Biochemist: The target is a DUF2116 family Zn-ribbon domain-containing protein from Pedobacter: MNTNQYHLISDNCAFCNKPLHGRSDQRFCNDTCRNTYNRNIRKAERVPPHQNSKQIFEILKKNYEILKKNSHPGVIVDHNRHQHYAIDDFYATGINTKFITSIHIDEAGDSWNCVFDRGYYMDFEQVIVKDFPEQTDIF

The starting design is a 63-residue minibinder: DDEEYEEALDAAERLLENSDALALIVLPKKKPGEAYIAYRDDDGVHLEDATELFKEFREFIRQ

Predicted structure:
């Protein structure tokens, strides 16, 4: 009768505790054990939001206000009421492009970064900002 | 629930790998009203419970 001990044997799988046959840096016998172990760790860490999550949502609120505002310096509004910015003018709004709520891929395959129902597309020449009303159905 | 979490994580990983963004909101289909924030750091992509923060965000948007 074998007694399993979680932290005493370095040559055993970190999840199922069976002996490993492989490289010295191997921690799991297969992908299933690795994924289950990592899932259990993430499950135990699903406690109340920690400080990064709160800060991220404050950034998202600021980004949303920026994207909704149509009076930023340098903005040009086209026939479809879409906003156009030169790249430098877009960054000068204070937008933080690292934090968004979702990504929309349009029919041309272009990627739009959305904060709720407003989103932007950026290439090397310009930024286009427009509404995505279908996002209100998701969120 | 464990399958939905792993599916959400896989989806977030794919989207964040192809984007300059560091964070996304994930809404699980089987648990309406729940929300996660997915974010990337040096250790990879993580999901954190963001249900209460997302409710605040929705109320902010509706103003």
């Amino acid at each position: 009768m074998n007694t399993n001990q979680y932290h005493l044997i370095s040559d055993n799988c970190a999840f199922c505790n069976k002996p490993l046959h492989g490289r010295s840096d191997q921690r799991f016998c297969n992908d299933t054990c690795r994924n289950t172990y990592n899932r259990n760790i993430r499950k135990a860490e699903r406690v109340p939001p920690h400080q990064n999550s709160k800060q991220i949502f404050e950034i998202l609120k600021k980004n949303y206000e920026i994207l909704k505002k149509n009076s930023h310096p340098g903005v040009i509004v086209d026939h479809n009421r879409h906003q156009h910015y030169a790249i430098d003018d877009f960054y000068a709004t204070g937008i933080n492009t690292k934090f968004i709520t979702s990504i929309h891929i349009d029919e041309a395959g272009d990627s739009w970064n959305c904060v709720f129902d407003r989103g932007y597309y950026m290439d090397f020449e310009q930024v286009i900002v427009k509404d995505f009303p279908e996002q209100t159905d998701i969120f | 629930d464990d399958e939905e979490y792993e599916e959400a994580l896989d989806a977030a990983e794919r989207l964040l790998e192809n984007s300059d963004a560091l964070a996304l909101i994930v809404l699980p289909k089987k648990k309406p009203g729940e929300a996660y924030i997915a974010y990337r750091d040096d250790d990879g992509v993580h999901l954190e419970d963001a249900t209460e923060l997302f409710k605040e965000f929705r109320e902010f948007i509706r103003q």

How does it sit?

Structural biologist: All structures and binding effects here are inferred by computation, not observed. The binder's first strand and the preceding loop form backbone hydrogen bonds with target Lys98 and Thr101. Its second helix lies along the target helix carrying Phe57, Leu60 and Tyr64, while its first helix reaches target Arg39, Arg42 and Ile103.

Biochemist: What does the first trial, S19F/L53M, do?

Structural biologist: Predicted affinity falls, so the starting design remains the incumbent. Binder Phe19 rests against target Ile103, which serine only grazed, but binder Met53 loses leucine's contact with target Pro49, and the pose shifts. Neither mutation can be blamed alone.

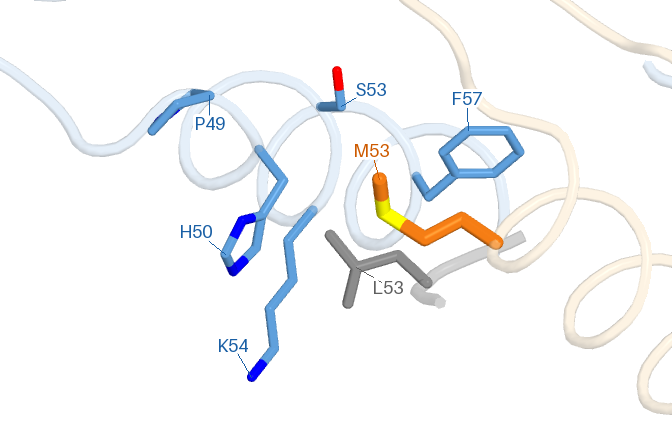
L53M near target Pro49, Ser53, Lys54 and Phe57, with the old side chain gray, the new one orange and target residues blue. These views use one predicted model apiece and draw its polar contacts as dashes; a bond that most other predictions lack is treated as absent in the text.

Biochemist: And F60L?

Structural biologist: It is strongly disfavored by the calculation. Binder Phe60 lies against target Lys61 and Glu65, and with leucine no reliable pose emerges. The broad ring may cover the hydrocarbon portions of those long side chains better than leucine can.

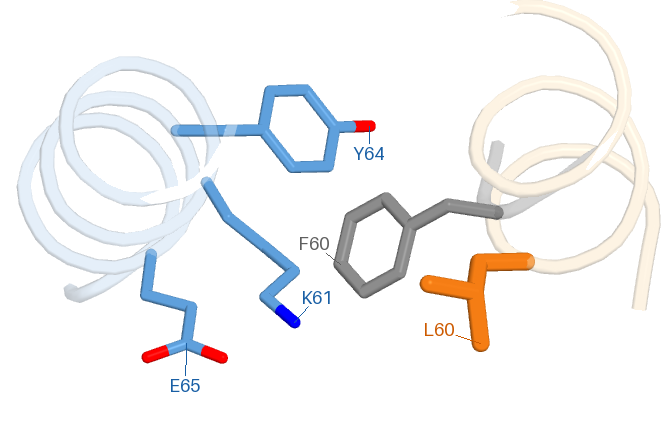
F60L beside target Lys61, Tyr64 and Glu65.

Biochemist: What about L22P, just before the first strand?

Structural biologist: Predicted binding is reduced. Binder Leu22 touches target Lys98 and shares a backbone hydrogen bond with it. Proline meets target Ile100 instead, and in the shifted pose binder Leu24 bonds to target Lys98. Proline lacks an amide hydrogen, which plausibly upsets the original pairing.

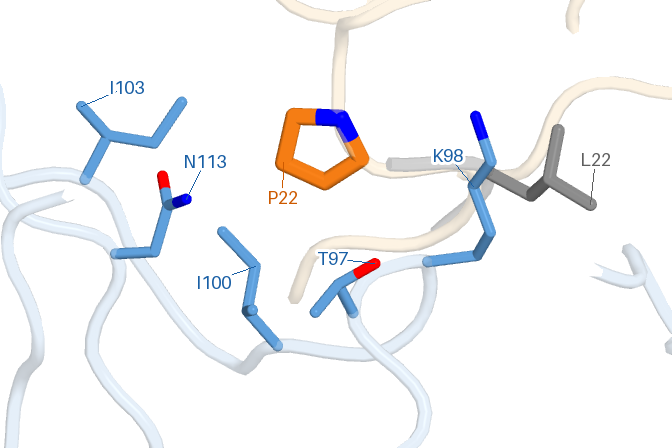
L22P near target Lys98 and Ile100, with the old binder laid onto the new pose.

Biochemist: How does L24F fare, within that strand?

Structural biologist: Predicted affinity is far lower. Binder Leu24 fits among target Ile100, Ser102 and Ile103, whereas the variant cannot be placed with confidence. A rigid ring may be too bulky there.

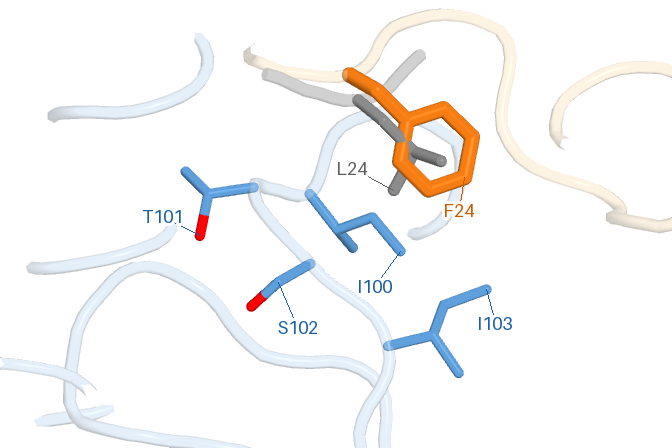
L24F beside target Ile100, Ser102 and Ile103.

Biochemist: And L27P, in the loop after the strand?

Structural biologist: Predicted affinity rises, making this the incumbent. Binder Pro27 keeps leucine's contact with target Ile138 and adds Phe139. As the pose shifts, binder Ala23 gains a backbone hydrogen bond with target Ile100 and binder Ile25 reaches target Phe139, though binder Arg58 loses its bond to that residue. Proline may stiffen the loop in a shape that suits the strand pairing.

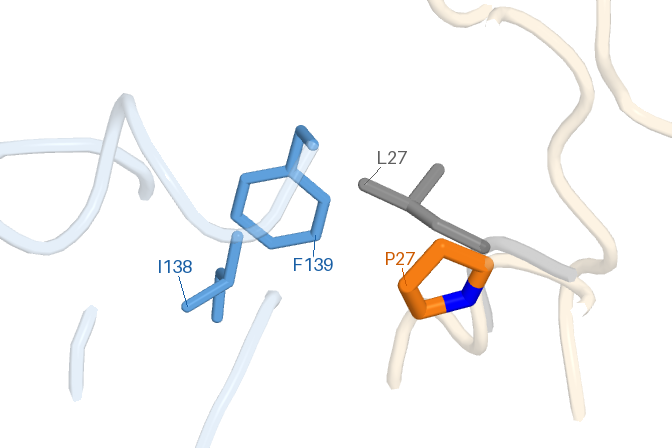
L27P near target Ile138 and Phe139, with the old binder laid onto the new pose.

Biochemist: From there, what does P27V/F57L do?

Structural biologist: It is expected to hurt greatly. In the incumbent, binder Phe57 nestles among target Phe57, Leu60, Lys61, Thr101 and Phe116, and binder Pro27 meets the target's C-terminus. The variant has no dependable pose. Losing the ring, the proline or both could be responsible.

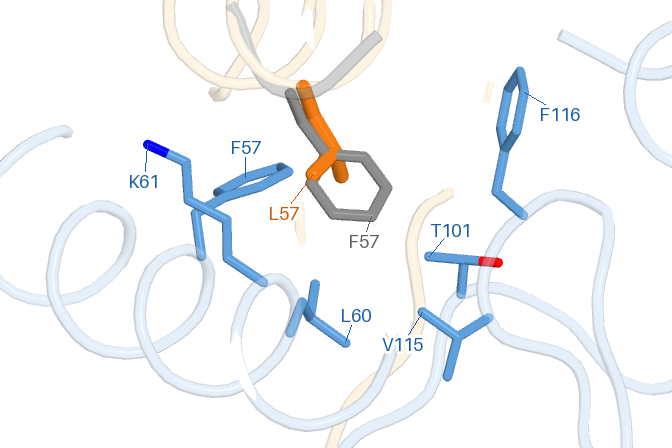
F57L among target Phe57, Leu60, Lys61 and Phe116, with the variant laid onto the earlier design's pose.

Biochemist: What about L15Y, in the first helix?

Structural biologist: The calculation disfavors it. Binder Tyr15 touches target Ile103 as leucine did, but the pose moves and binder Pro27 loses target Phe139. The larger side chain may displace the binder without finding a new partner.

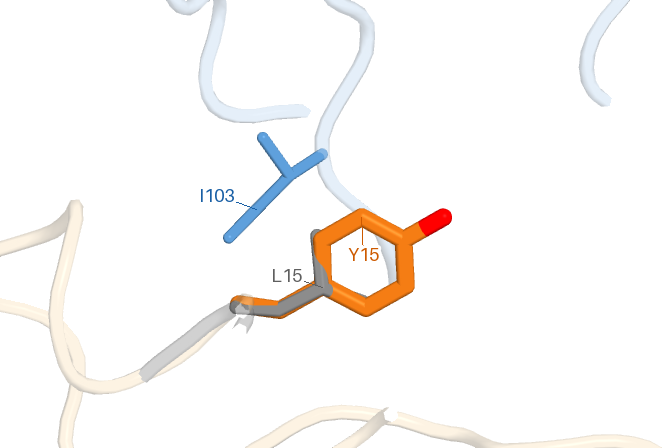
L15Y beside target Ile103, with the old binder laid onto the new pose.

Biochemist: And S19K/L53I?

Structural biologist: Predicted affinity falls sharply. Binder Ser19 only brushes target Ile103 and Asn113, while binder Leu53 meets target His50, Ser53, Lys54 and Phe57. The variant's placement is too uncertain to interpret. Added charge or a beta-branched residue in the helix might be the cause.

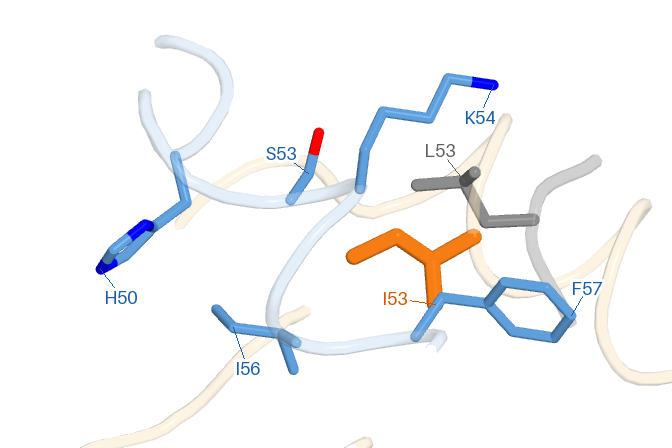
L53I near target His50, Ser53, Lys54 and Phe57.

Biochemist: How does A21L/I61A compare?

Structural biologist: Predicted binding is improved, and both mutations join L27P in the incumbent. In the binder's loop, Ala21 touched only target Ile100, whereas leucine also reaches target Lys98 and Ile103. In its second helix, Ala61 still meets target Tyr64 and Phe116. Binder Leu22 gains target Val47 and Phe99, although binder Leu15 leaves target Ile103. Fuller coverage of the nonpolar patch by the loop is a plausible reason, but the trial does not separate the mutations.

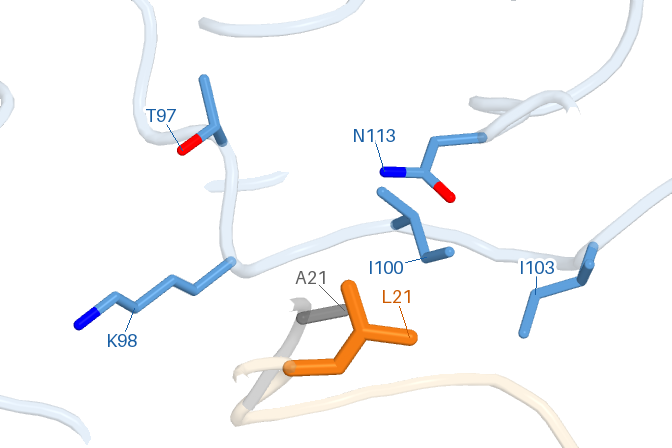
A21L beside target Lys98, Ile100 and Ile103.

Biochemist: What does L24V do to that design?

Structural biologist: Predicted binding is about unchanged, so the incumbent stays. Binder Leu24 now touches only target Ile100, and valine does likewise. Given the earlier phenylalanine result, this position seems to accept a smaller aliphatic side chain more readily than a ring.

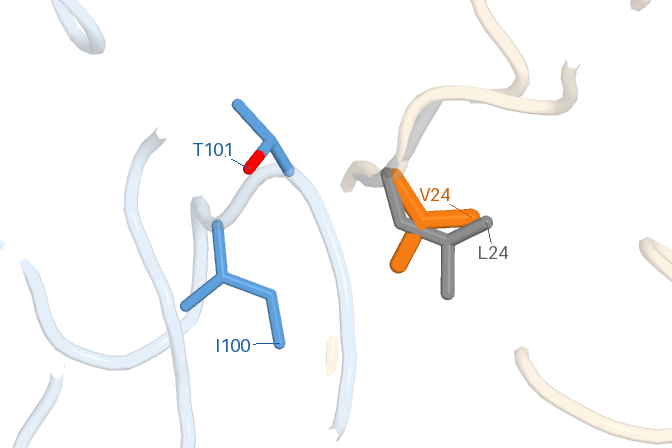
L24V beside target Ile100 and Thr101.

Biochemist: And S19N/I37V?

Structural biologist: Predicted affinity holds roughly level, and neither is kept. Binder Asn19 gains target Ile103, where serine had no steady partner. In the second strand, binder Val37 retains target Ser53 and Ile56 but loses target Phe57. The effects could be small or could cancel.

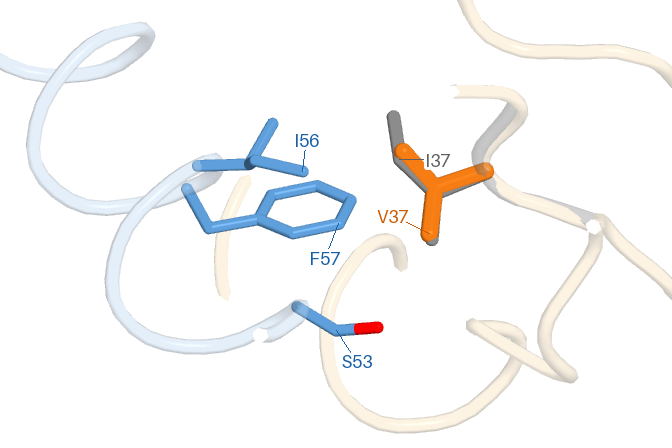
I37V beside target Ser53, Ile56 and Phe57.

Biochemist: What about S19N/L22N?

Structural biologist: Predicted binding is again essentially unchanged, and the incumbent stands. Binder Asn19 meets target Ile103 as before. Binder Asn22 loses target Val47 but keeps target Lys98 and Phe99, including the backbone hydrogen bond. Alongside L22P, this suggests that the backbone matters more here than a nonpolar side chain.

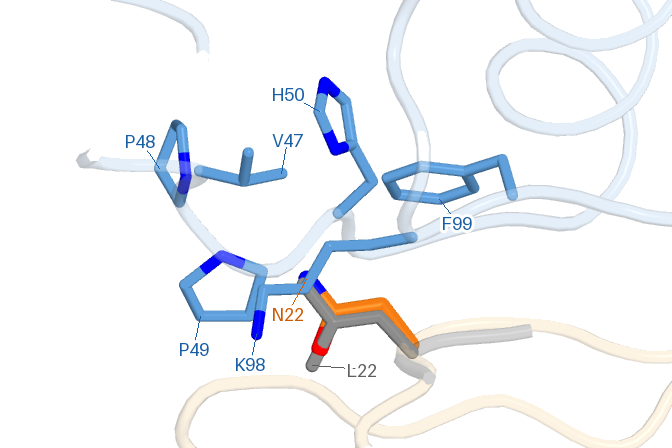
L22N near target Val47, Lys98 and Phe99.

Biochemist: How does L21W fare?

Structural biologist: It is heavily disfavored by the calculation. Binder Trp21 keeps target Ile100 and Ile103 but loses Lys98, and binder Leu22 parts from target Val47. The first helix gains contacts with target arginines, including a salt bridge, evidently without compensating. The indole may be too large for the loop to sit snugly.

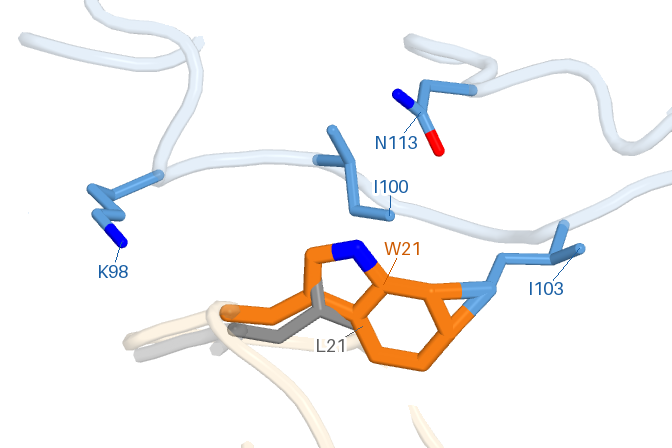
L21W near target Lys98, Ile100 and Ile103, with the old binder laid onto the new pose.

Biochemist: And E48T/L53Y?

Structural biologist: Predicted affinity is lower. In the third strand, binder Glu48 hydrogen-bonds to target Ser53, while threonine bonds instead to the backbone of target Pro48 and His50. Binder Tyr53 adds target Lys54 to leucine's contacts, but binder Ile37 loses target Ser53 and binder Arg40 loses its bond to target His50. The new contacts seem a poor exchange, though either mutation could be at fault.

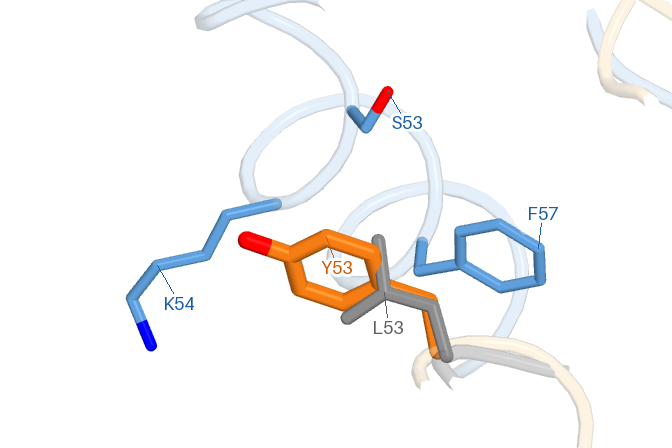
L53Y near target Ser53, Lys54 and Phe57, with the old binder laid onto the new pose.

Biochemist: What happens with I37W/R58F?

Structural biologist: Predicted binding is greatly reduced. Both side chains extend their reach, binder Trp37 to target Leu60 and binder Phe58 to target Phe139. Yet binder Ile25 loses target Phe57, and hydrogen bonds to target His50 and the Ser53 backbone disappear. One or both rings may wedge neighboring surfaces apart.

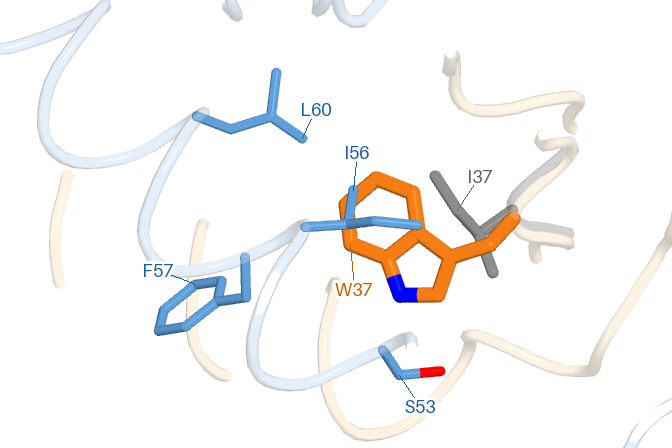
I37W near target Ser53, Ile56, Phe57 and Leu60, with the old binder laid onto the new pose.

Biochemist: And L21A/A61L?

Structural biologist: Predicted affinity falls steeply. Binder Ala21 retains only target Ile100, while binder Leu61 meets target Tyr64 and Phe116 just as alanine did. The pose shifts, and binder Ile25 loses target Phe57 and Phe139. This fits a preference for leucine at binder position 21, a small residue at 61, or both, since they again change together.

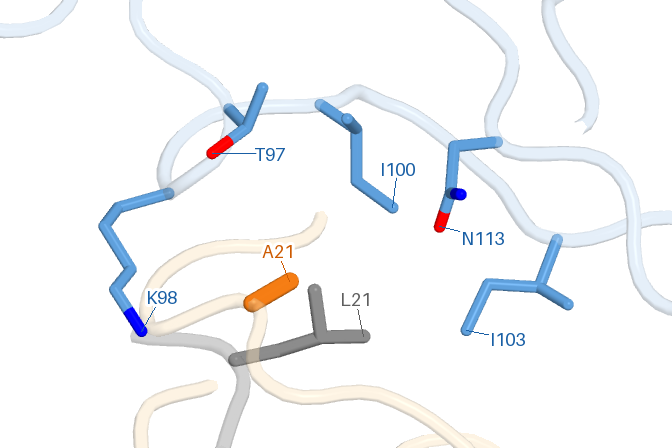
L21A beside target Lys98, Ile100 and Ile103.

Biochemist: What about I25V, in the first strand?

Structural biologist: Predicted affinity is much the same, so isoleucine stays. Binder Val25 no longer reaches target Phe57, but keeps target Phe139 and the backbone hydrogen bond with target Thr101. Both residues are beta-branched and suit strands, which probably preserves the pairing.

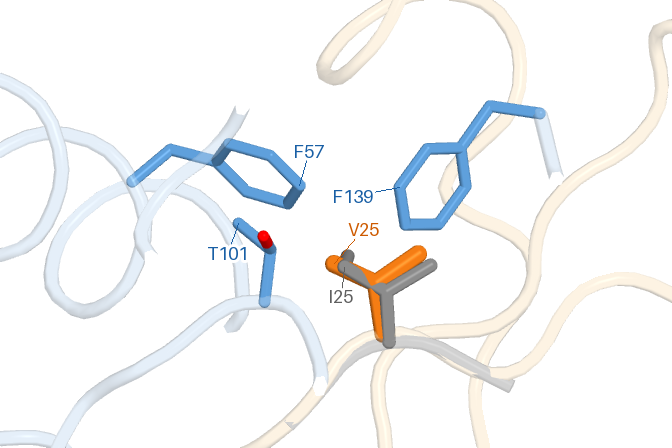
I25V among target Phe57, Thr101 and Phe139.

Biochemist: And A50M, in the loop before the second helix?

Structural biologist: It is expected to hurt badly. Methionine touches target Phe57 as alanine did, but binder Ile25 and Ile37 both lose that ring, and binder Leu21 loses target Ile103. The longer side chain probably crowds out its neighbors, outweighing new contacts made by the second helix.

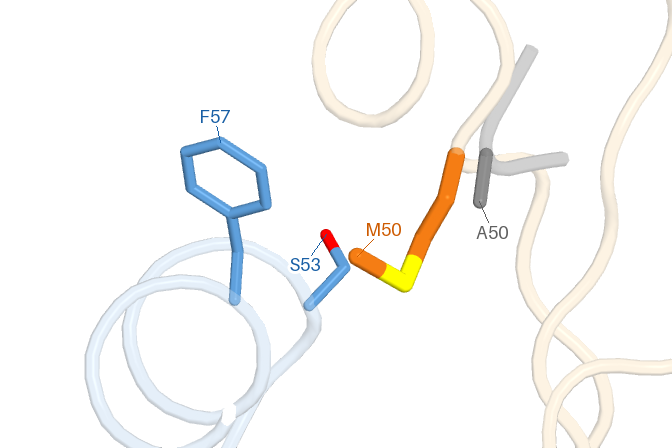
A50M beside target Ser53 and Phe57.

Biochemist: Which design is best overall?

Structural biologist: The one carrying A21L/L27P/I61A, which has a confidently modelled interface and far higher predicted affinity than the start: DDEEYEEALDAAERLLENSDLLALIVPPKKKPGEAYIAYRDDDGVHLEDATELFKEFREFARQ

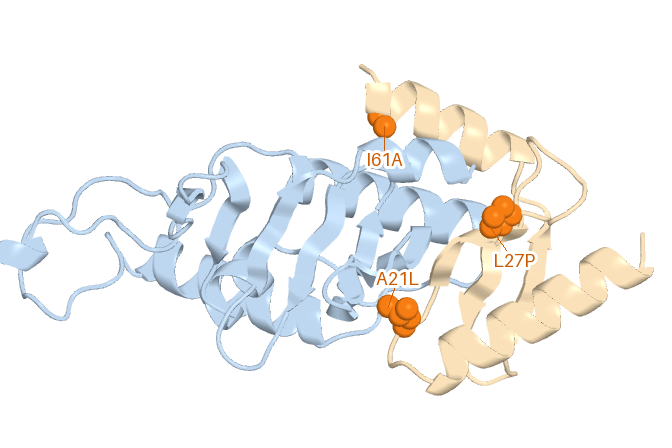
The final complex, with the target pale blue, the binder pale orange and the side chains of A21L/L27P/I61A as orange spheres.

Biochemist: So what does this target want from a binder?

Structural biologist: The predictions favor backbone pairing of binder residues 22, 23 and 25 with target Lys98, Ile100 and Thr101. Valine is tolerated at binder position 24 or 25. After the strand they favor binder Pro27, perhaps for its shape, since it has no steady target contact in the final complex. Before it they favor binder Leu21 over target Ile100 and Ile103, in combination with Ala61 in the binder's second helix.

They also favor a close nonpolar fit around target Phe57, supplied by binder Ile25, Ile37, Leu53, Phe54 and Phe57, with a small Ala50 leaving room. Binder position 60 appears to need its ring against target Lys61 and Glu65. In the binder, the predictions argue against proline at 22, large aromatics at 21 or 24, and a long side chain at 50. Replacing binder Leu53 or Phe57, or putting rings at 37 and 58, is also disfavored, though those changes appear only in paired mutations. Extra bulk can add contacts and still lower predicted affinity, apparently by disturbing the fit around it.